# Tuning a Small Protein's Grip on a WGR Domain

The target is a WGR domain-containing protein from Methylococcaceae, and the sequence shown may be one domain of it. WGR domains are named for a conserved tryptophan-glycine-arginine motif.

Target sequence: MLTPVAYLEARDPARNIHRAYSIAYGQDLFGNWIVETTYGRIGAKGRTIVTIVGNEDEALKYVQKSLKRRQTAPKRIGVGYENRQS

The binder is a minibinder of 69 residues, a small helical protein with a short strand at its front end.

Starting design: FEYHLTLREYLIILVFEARINEEERRVGRSLSADERLAVIREAMKEIPRENAREARRAYQYLKELFAMQ

The predicted pose of the binder on its target:
């Protein structure tokens, strides 16, 4: 099972923006270090990208880079991502 | 290294790794890189034709991975 790191939403109903983003990392059943990211409309299945990396440190660095990119969303799309962890 | 895969490509990699593990259990030993690739080539025959490009990419990834070991 992967360790969930974050679940984020970006909402701007006036521009029909309802985006979700999730990211988790860990080892799969075969010992691969992976980062799983899923993007899409809030409530939808979304699109998943799995990134295989060489070790835990690389996974954590990739996670931090990915989250930092979400933090720059206000400059890129005019709406910020907000943490919605359960 | 850093391999970015669609979910389908990743799931095919897992199928291939599972087939390698099944063969290792059957023969009671670890397989060589060449033996692992042979197992994958047989497993590729079971992949639906519409997923052939993703299966080929999964195969190439594992071939490169095995060469690094």
């Amino acid at each position: 099972m992967l360790t969930p790191v974050a679940y984020l939403e970006a909402r701007d109903p006036a521009r029909n923006i309802h985006r979700a983003y999730s990211i988790a990392y860990g080892q799969d059943l075969f010992g691969n270090w992976i980062v799983e990211t899923t993007y899409g409309r809030i409530g939808a299945k979304g699109r998943t990208i799995v990134t295989i990396v060489g070790n835990e440190d690389e996974a954590l660095k990739y996670v931090q880079k990915s989250l930092k990119r979400r933090q720059t969303a206000p400059k890129r799309i005019g709406v910020g991502y907000e943490n919605r962890q359960s | 290294f850093e391999y970015h895969l669609t979910l389908r490509e990743y799931l095919i990699i897992l199928v291939f790794e599972a087939r390698i593990n099944e063969e290792e259990r059957r023969v009671g030993r670890s397989l060589s890189a060449d033996e692992r690739l042979a197992v994958i080539r047989e497993a590729m025959k079971e992949i639906p034709r519409e997923n052939a490009r993703e299966a080929r990419r999964a195969y190439q990834y594992l071939k490169e991975l095995f060469a690094m070991q």

All structures and binding effects described here are predicted by computation; none has been measured.

In the starting model, the binder's first strand lies along a target strand. The backbones of Tyr3 and Leu5 pair with the target's Ile52 and Val50. Phe1 rests against the target's Ile52, Val53 and Gly54, and its backbone hydrogen-bonds to the target's Glu58. Glu2 forms a salt bridge with the target's Lys65, while His4 hydrogen-bonds to the target's Thr51. On the first helix, Tyr10 hydrogen-bonds to the target's Asp28 and also touches Ile34 and Val50. Further along, Leu14, Glu17, Ala18 and Asn21 gather around the target's Phe30. From the third helix, Tyr61 reaches the target's Ile52.

Each variant below is built on the best design so far and replaces it only if the calculation favors the change. Try to guess each result from the mutation before reading on.

## 1. Histidine in place of Leu14

This variant puts histidine in place of Leu14, on the face of the first helix that meets the target's Phe30. The calculation strongly disfavors it, and the starting design stays the best so far. Leucine touches only Phe30 there. Histidine keeps that contact and adds a hydrogen bond to the target's Asp28, yet the modelled interaction gets much weaker. A likely reason is that a polar ring suits this greasy spot less well than leucine does, and the new bond does not make up for it.

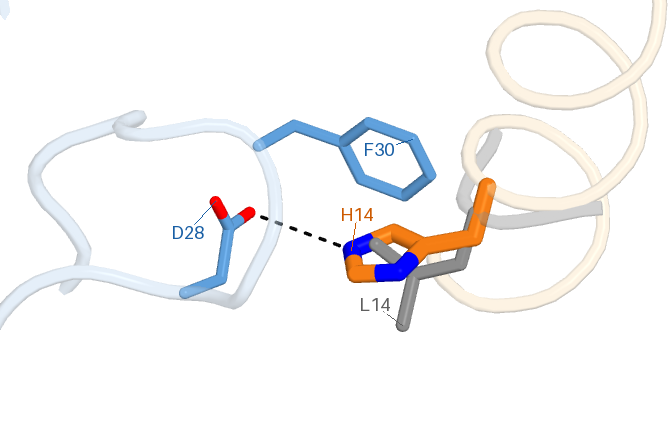
Histidine in place of Leu14 (orange; old side chain gray), near the target's Asp28 and Phe30 (blue). Each close-up shows one of several predicted models, with close polar atoms joined by dashes; the discussion ignores those that don't recur across predictions.

## 2. Methionine in place of Tyr3 and Tyr10, tryptophan in place of Asn21

Three mutations arrive together: methionine in place of Tyr3 on the strand, methionine in place of Tyr10 on the first helix, and tryptophan in place of Asn21 further along that helix. The modelled interaction gets far weaker, so the variant is dropped. The model no longer settles on a reliable way for the two proteins to meet. Before the change, Tyr3 pairs through its backbone with the target's Ile52, Tyr10 bonds to Asp28, and Asn21 touches Phe30. Methionine has no hydroxyl to replace tyrosine's, which may hurt at position 10, but the three effects cannot be separated.

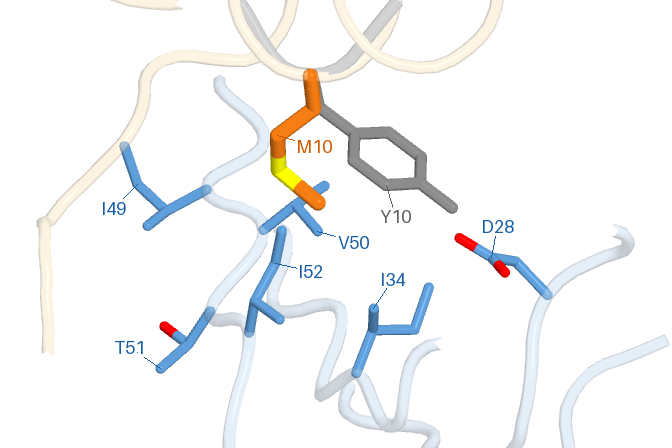
Methionine in place of Tyr10, laid onto the earlier design's pose, near the target's Asp28, Ile34, Val50 and Ile52.

## 3. Phenylalanine in place of Tyr3 and Tyr10, tyrosine in place of Ile47

Here phenylalanine stands in place of both Tyr3 and Tyr10, and tyrosine in place of Ile47, a loop residue with no steady contact with the target. The calculation disfavors this combination by a large margin, and the starting design remains in place. Again the predicted complex has no dependable arrangement. Phenylalanine keeps tyrosine's ring but lacks its hydroxyl, so the hydrogen bond between Tyr10 and the target's Asp28 is a plausible loss. With three mutations at once, that remains a suspicion.

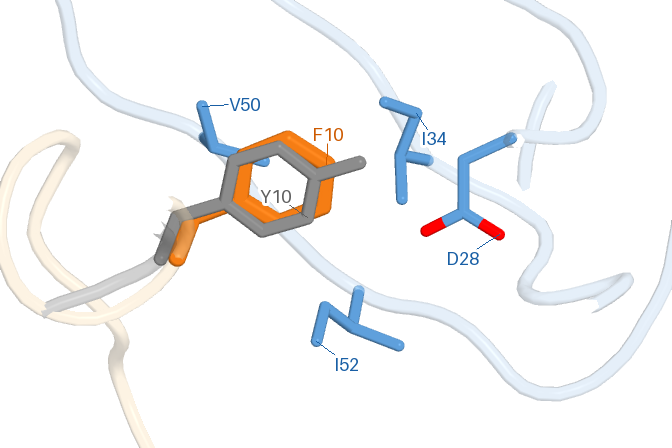
Phenylalanine in place of Tyr10, laid onto the earlier design's pose, near the target's Asp28, Ile34, Val50 and Ile52.

## 4. Isoleucine in place of Glu2, phenylalanine in place of Tyr3 and Tyr10

This variant combines isoleucine in place of Glu2, on the strand, with phenylalanine in place of Tyr3 and Tyr10. It too is strongly disfavored by the calculation and is not carried forward. The model cannot place the binder with any certainty. In the best design so far, Glu2 touches the target's Thr51 and Tyr62 and pairs its negative charge with Lys65. Uncharged isoleucine cannot form that salt bridge, which may add to the damage, though the share of each mutation is unknown.

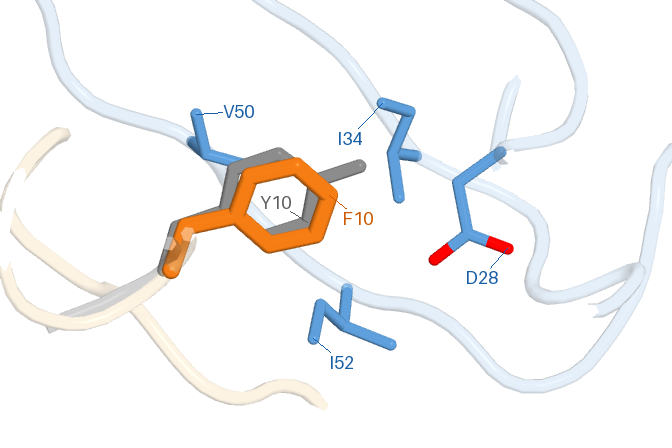
Phenylalanine in place of Tyr10, near the target's Asp28, Ile34, Val50 and Ile52.

## 5. Phenylalanine in place of Tyr3, glutamate in place of Asp34, alanine in place of Arg56

Phenylalanine takes the place of Tyr3 once more, now with Tyr10 untouched. Alongside it come glutamate in place of Asp34 on the second helix and alanine in place of Arg56 on the third. The calculation favors this variant, which becomes the best design so far. The contacts do not say why: residue 3 keeps its backbone pairing with the target's Ile52, and positions 34 and 56 have no steady target contact before or after. The gain belongs to the set, not to any one member.

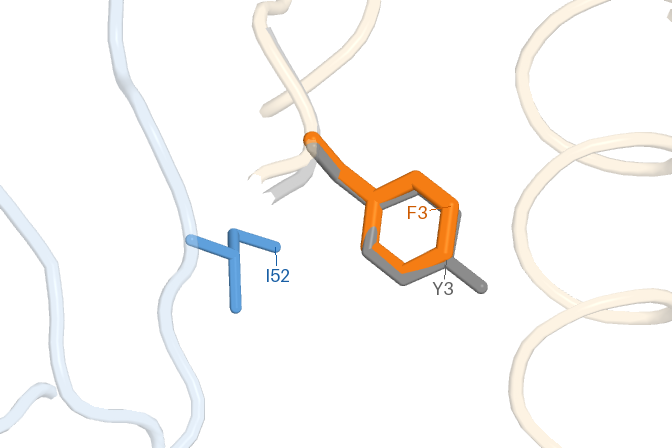
Phenylalanine in place of Tyr3, beside the target's Ile52.

## 6. Methionine in place of Asn21

Methionine replaces Asn21, at the far end of the first helix's contact with the target. The modelled interaction is essentially unchanged, so the best design so far stays as it is. Both side chains rest against the target's Phe30. A greasier residue might be expected to help beside an aromatic ring, but the calculation shows no clear benefit.

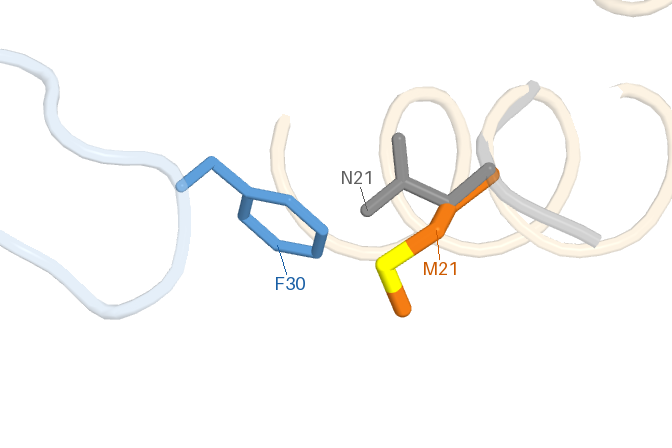
Methionine in place of Asn21, near the target's Phe30.

## 7. Lysine in place of Leu5

Lysine goes in place of Leu5, in the middle of the strand. The calculation strongly disfavors it, and the mutation is discarded. Leu5 pairs through its backbone with the target's Val50 and sets its side chain against Ile52. With lysine, no trustworthy placement emerges. The likely problem is a positive charge where the target offers a hydrophobic isoleucine.

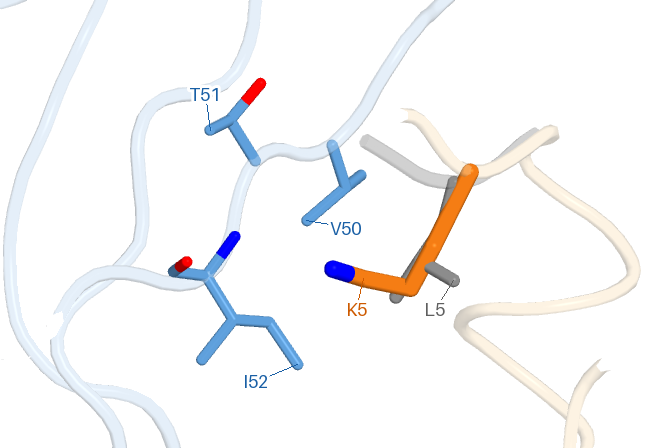
Lysine in place of Leu5, laid onto the earlier design's pose, near the target's Val50, Thr51 and Ile52.

## 8. Phenylalanine in place of Tyr10

Now phenylalanine in place of Tyr10 is the only mutation. The modelled interaction becomes far weaker, and tyrosine stays. In the best design so far, Tyr10 hydrogen-bonds to the target's Asp28 and nestles among Ile34, Val50 and Ile52; with phenylalanine, the predicted arrangement is no longer reliable. The two side chains differ only by a hydroxyl, so the lost bond to Asp28 is the natural suspect. This test also shows that the change at position 10 is harmful by itself, which fits the earlier combinations that contained it.

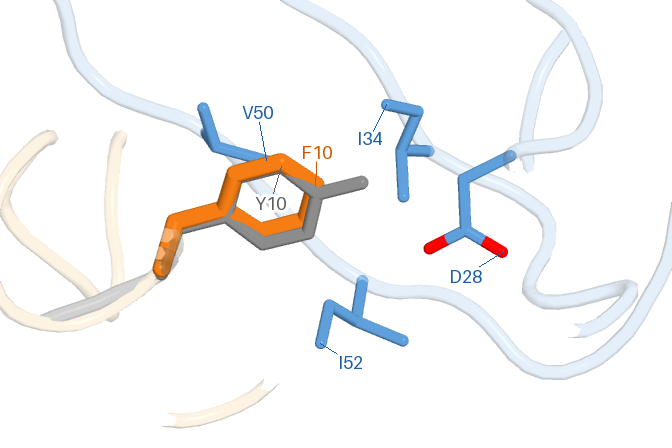
Phenylalanine in place of Tyr10 as a single mutation, laid onto the earlier design's pose, near the target's Asp28, Ile34, Val50 and Ile52.

## 9. Glutamine in place of Phe1, alanine in place of Glu2, serine in place of Glu17

Two mutations fall at the start of the binder, glutamine in place of Phe1 and alanine in place of Glu2, and one on the first helix, serine in place of Glu17. The calculation disfavors the set, and none is kept. Gln1 has only a faint contact with the target's Ile52, and Ala2 loses the salt bridge with Lys65. Ser17 still meets Phe30 but gives up the hydrogen bond to Asn32. Smaller or more polar side chains probably cover the target less well, though the blame cannot be divided.

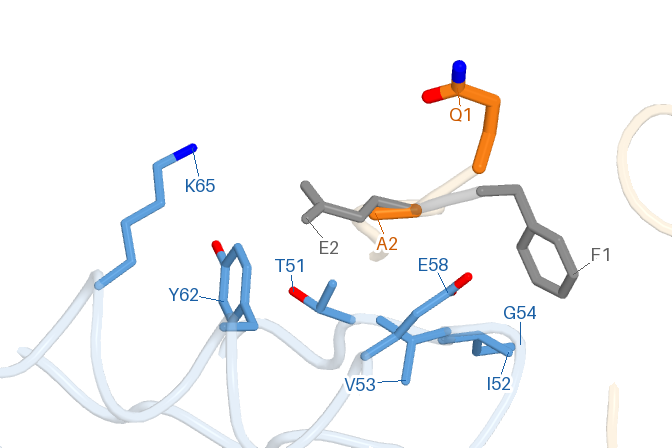
Glutamine in place of Phe1 and alanine in place of Glu2, near the target's Ile52, Val53, Glu58 and Lys65.

## 10. Methionine in place of Phe1

Methionine replaces Phe1 alone, at the very front of the binder. The modelled interaction gets weaker, so phenylalanine stays. Phe1 sits firmly against the target's Ile52, Val53 and Gly54, with a backbone hydrogen bond to Glu58. Met1 makes only slight contact with these residues, and Leu7 also loses a backbone pairing with the target's Thr48. Since methionine is hydrophobic too, the aromatic ring itself may matter here.

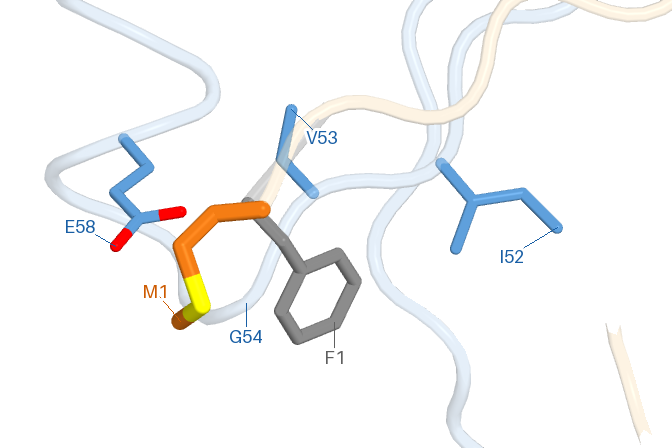
Methionine in place of Phe1, near the target's Ile52, Val53, Gly54 and Glu58.

## 11. Leucine in place of His4

Leucine goes in place of His4, on the strand. The calculation sees no real difference, and histidine is retained. His4 hydrogen-bonds to the target's Thr51 and touches Tyr62; Leu4 keeps only the contact with Thr51. Those losses look significant on paper, yet they seem to cost little, perhaps because leucine's greasier surface compensates.

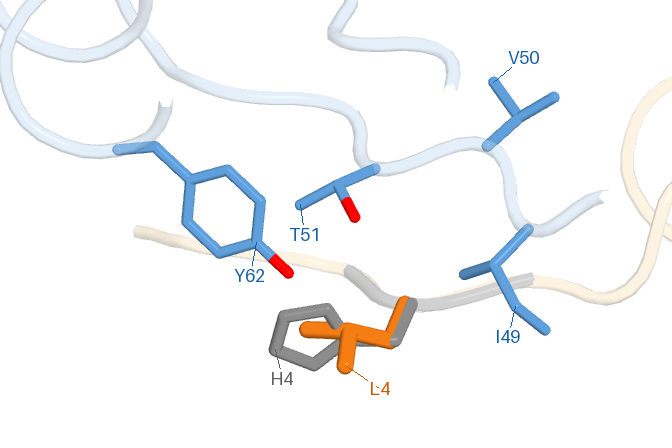
Leucine in place of His4, near the target's Thr51 and Tyr62.

## 12. Phenylalanine in place of Leu5

Phenylalanine replaces Leu5, the strand residue facing the target's Ile52. The calculation favors it, and this variant becomes the best design so far. The backbone pairing with the target's Val50 and the contact with Ile52 both persist, while neighboring Glu2 gains a contact with Val53. A plausible reason is that the larger aromatic side chain offers Ile52 more hydrophobic surface.

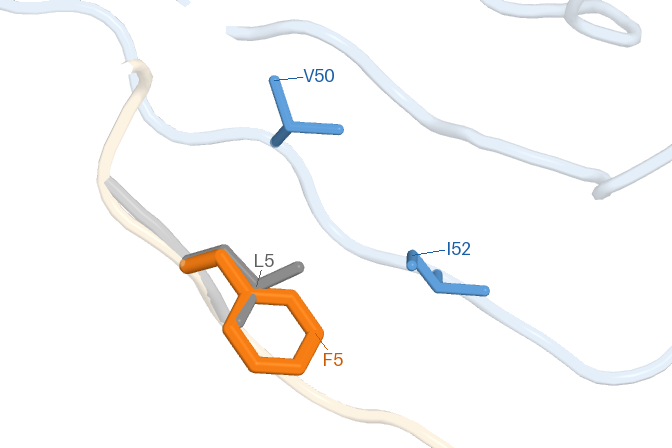
Phenylalanine in place of Leu5, near the target's Val50 and Ile52.

## 13. Methionine in place of Glu17

Methionine takes the place of Glu17, on the first helix. The modelled interaction stays about level, and glutamate remains. Glu17 touches the target's Phe30 and hydrogen-bonds to Asn32, but its negative charge lies close to that of Asp28. Met17 keeps only the Phe30 contact, and nearby Ala18 loses its own. Removing the repulsion may offset the lost bond.

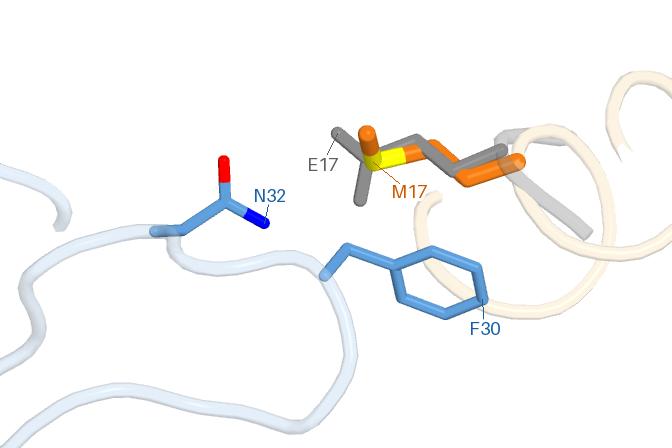
Methionine in place of Glu17, near the target's Phe30 and Asn32.

## 14. Proline in place of Glu17

The same position now receives proline in place of Glu17. The calculation strongly disfavors it, and the variant is set aside. The contacts with the target's Phe30 and Asn32 can no longer be modelled with confidence. Proline tends to break helices, so the harm probably lies in the binder's own shape more than in the lost glutamate, which methionine replaces at little cost.

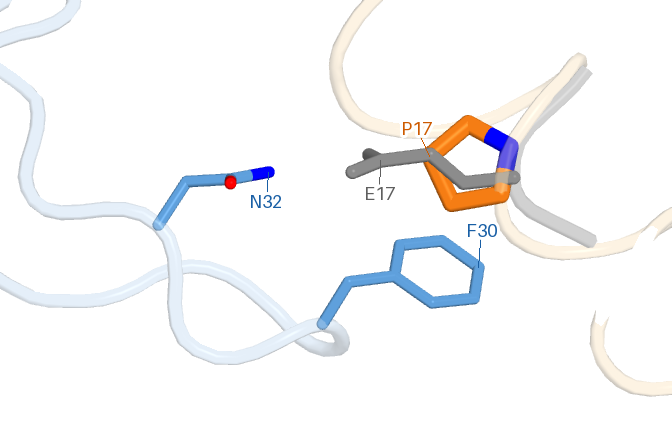
Proline in place of Glu17, laid onto the earlier design's pose, near the target's Phe30 and Asn32.

## 15. Glutamine in place of His4

Glutamine stands in place of His4. The predicted strength is again roughly unchanged, and histidine stays. Gln4 touches the target's Ile49 and Thr51 and hydrogen-bonds to Tyr62 instead of Thr51. Elsewhere, Phe1 gains a backbone pairing with the target's Gly54, while Ala18 loses its contact with Phe30. The exchange of polar contacts appears to balance out.

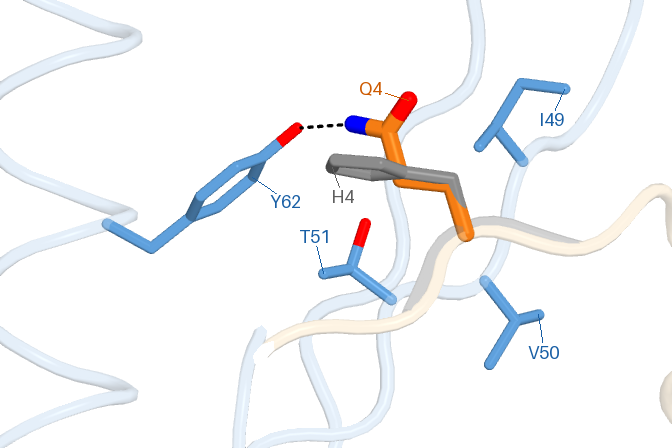
Glutamine in place of His4, near the target's Ile49, Thr51 and Tyr62.

## 16. Asparagine in place of Glu2

Asparagine replaces Glu2 and nothing else changes. The modelled interaction weakens, so glutamate is kept. Asn2 still meets the target's Thr51 and Val53 but loses Tyr62 and the salt bridge with Lys65. Next to it, Phe1 gives up its contacts with Ile52, Val53 and Gly54. Asparagine is polar but uncharged, so it cannot answer the lysine's positive charge.

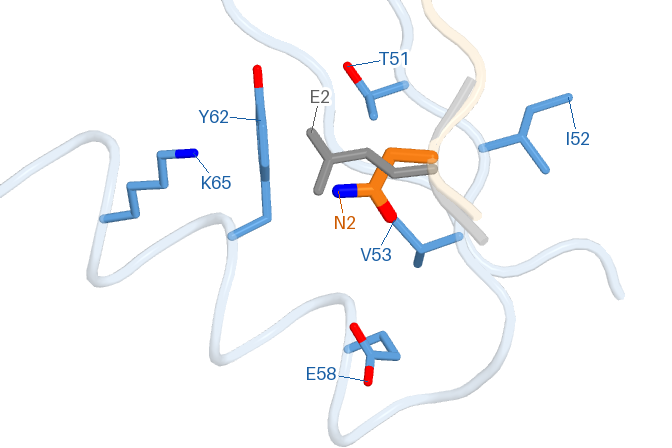
Asparagine in place of Glu2, near the target's Thr51, Val53, Tyr62 and Lys65.

## 17. Phenylalanine in place of Glu2, asparagine in place of His4, glycine in place of Ala18

The strand receives phenylalanine in place of Glu2 and asparagine in place of His4, while the first helix receives glycine in place of Ala18. This trio is disfavored by the calculation and goes no further. Phe2 retains glutamate's contacts with the target's Thr51, Val53 and Tyr62, but not the salt bridge with Lys65. Asn4 keeps its hydrogen bond to Thr51, and Gly18 hardly meets Phe30. Phe1 also loses Ile52 and its backbone bond to Glu58. The missing charge pair may contribute, but the trio cannot be untangled.

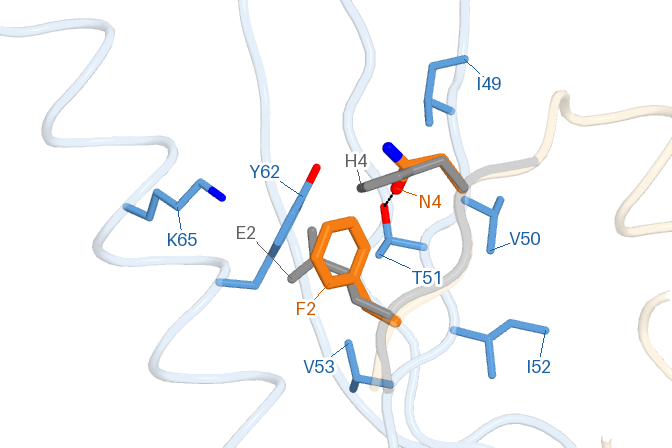
Phenylalanine in place of Glu2 and asparagine in place of His4, near the target's Thr51, Val53, Tyr62 and Lys65.

## 18. Glutamine in place of Phe3, tyrosine in place of Phe5, isoleucine in place of Asn21

Glutamine replaces Phe3 and tyrosine replaces Phe5, both on the strand, with isoleucine in place of Asn21 on the first helix. The calculation disfavors the combination heavily, and the best design so far stands. All three positions keep their listed contacts with the target, and Tyr61 even gains a hydrogen bond to the target's Asn32. Phe1, however, loses Ile52, Gly54 and its backbone bond to Glu58. That loss may be part of the answer, but the contacts do not fully explain so large a drop.

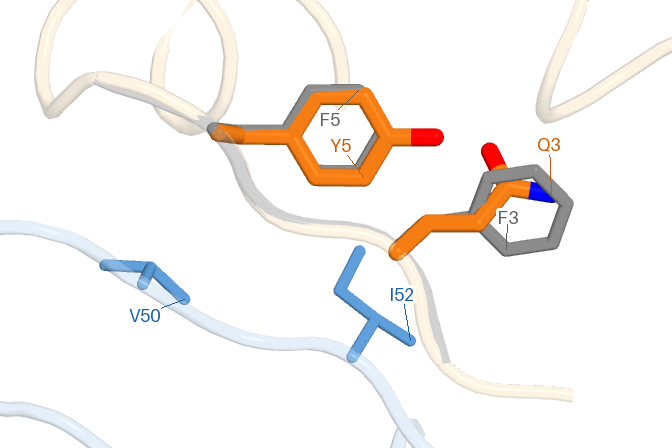
Glutamine in place of Phe3 and tyrosine in place of Phe5, near the target's Val50 and Ile52.

## The final design

The best design overall is the one reached with phenylalanine in place of Leu5. It also carries phenylalanine in place of Tyr3, glutamate in place of Asp34 and alanine in place of Arg56. The calculation favors it over the starting design by a large margin.

Final design: FEFHFTLREYLIILVFEARINEEERRVGRSLSAEERLAVIREAMKEIPRENAREAARAYQYLKELFAMQ

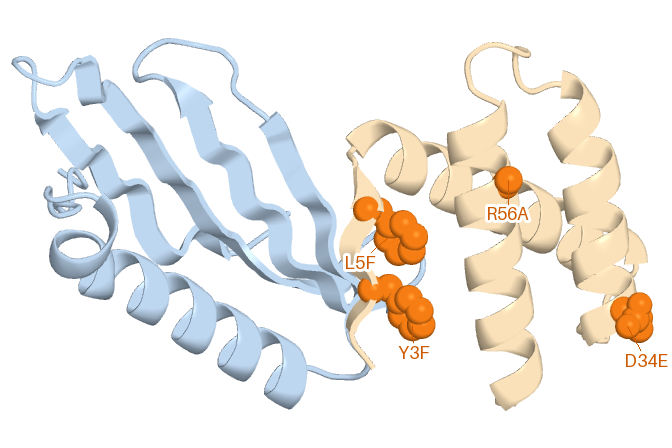
The whole final complex, with the target in pale blue, the binder in pale orange and the side chains that differ from the start as orange spheres.

## What this target wants from a binder

The predictions favor a binder strand that pairs with the target around Val50 and Ile52, led by an aromatic residue. Phenylalanine at position 1 covers Ile52, Val53 and Gly54, and methionine is a weaker substitute. Position 2 calls for a negative charge facing Lys65: asparagine alone weakens the modelled interaction, and every other replacement tried there sits in a disfavored combination.

Position 5 wants a large hydrophobic side chain, with phenylalanine preferred to leucine and lysine best avoided. Phenylalanine at position 3 belongs to a favored set, but its own share is unproven. Position 4 is forgiving, since histidine, leucine and glutamine come out about equal.

On the helix, Tyr10 is the clearest requirement: it needs both its ring and its hydroxyl, beside Asp28. Position 14 favors leucine over histidine against Phe30. Position 17 accepts glutamate or methionine but not proline, and position 21 accepts asparagine or methionine. Glycine at position 18 appears only within a disfavored set, so its effect stays open.

Two broader lessons follow. A new hydrogen bond does not guarantee a stronger predicted interaction, as histidine at position 14 shows. And a set of mutations can be judged only as a set until its members are tested alone.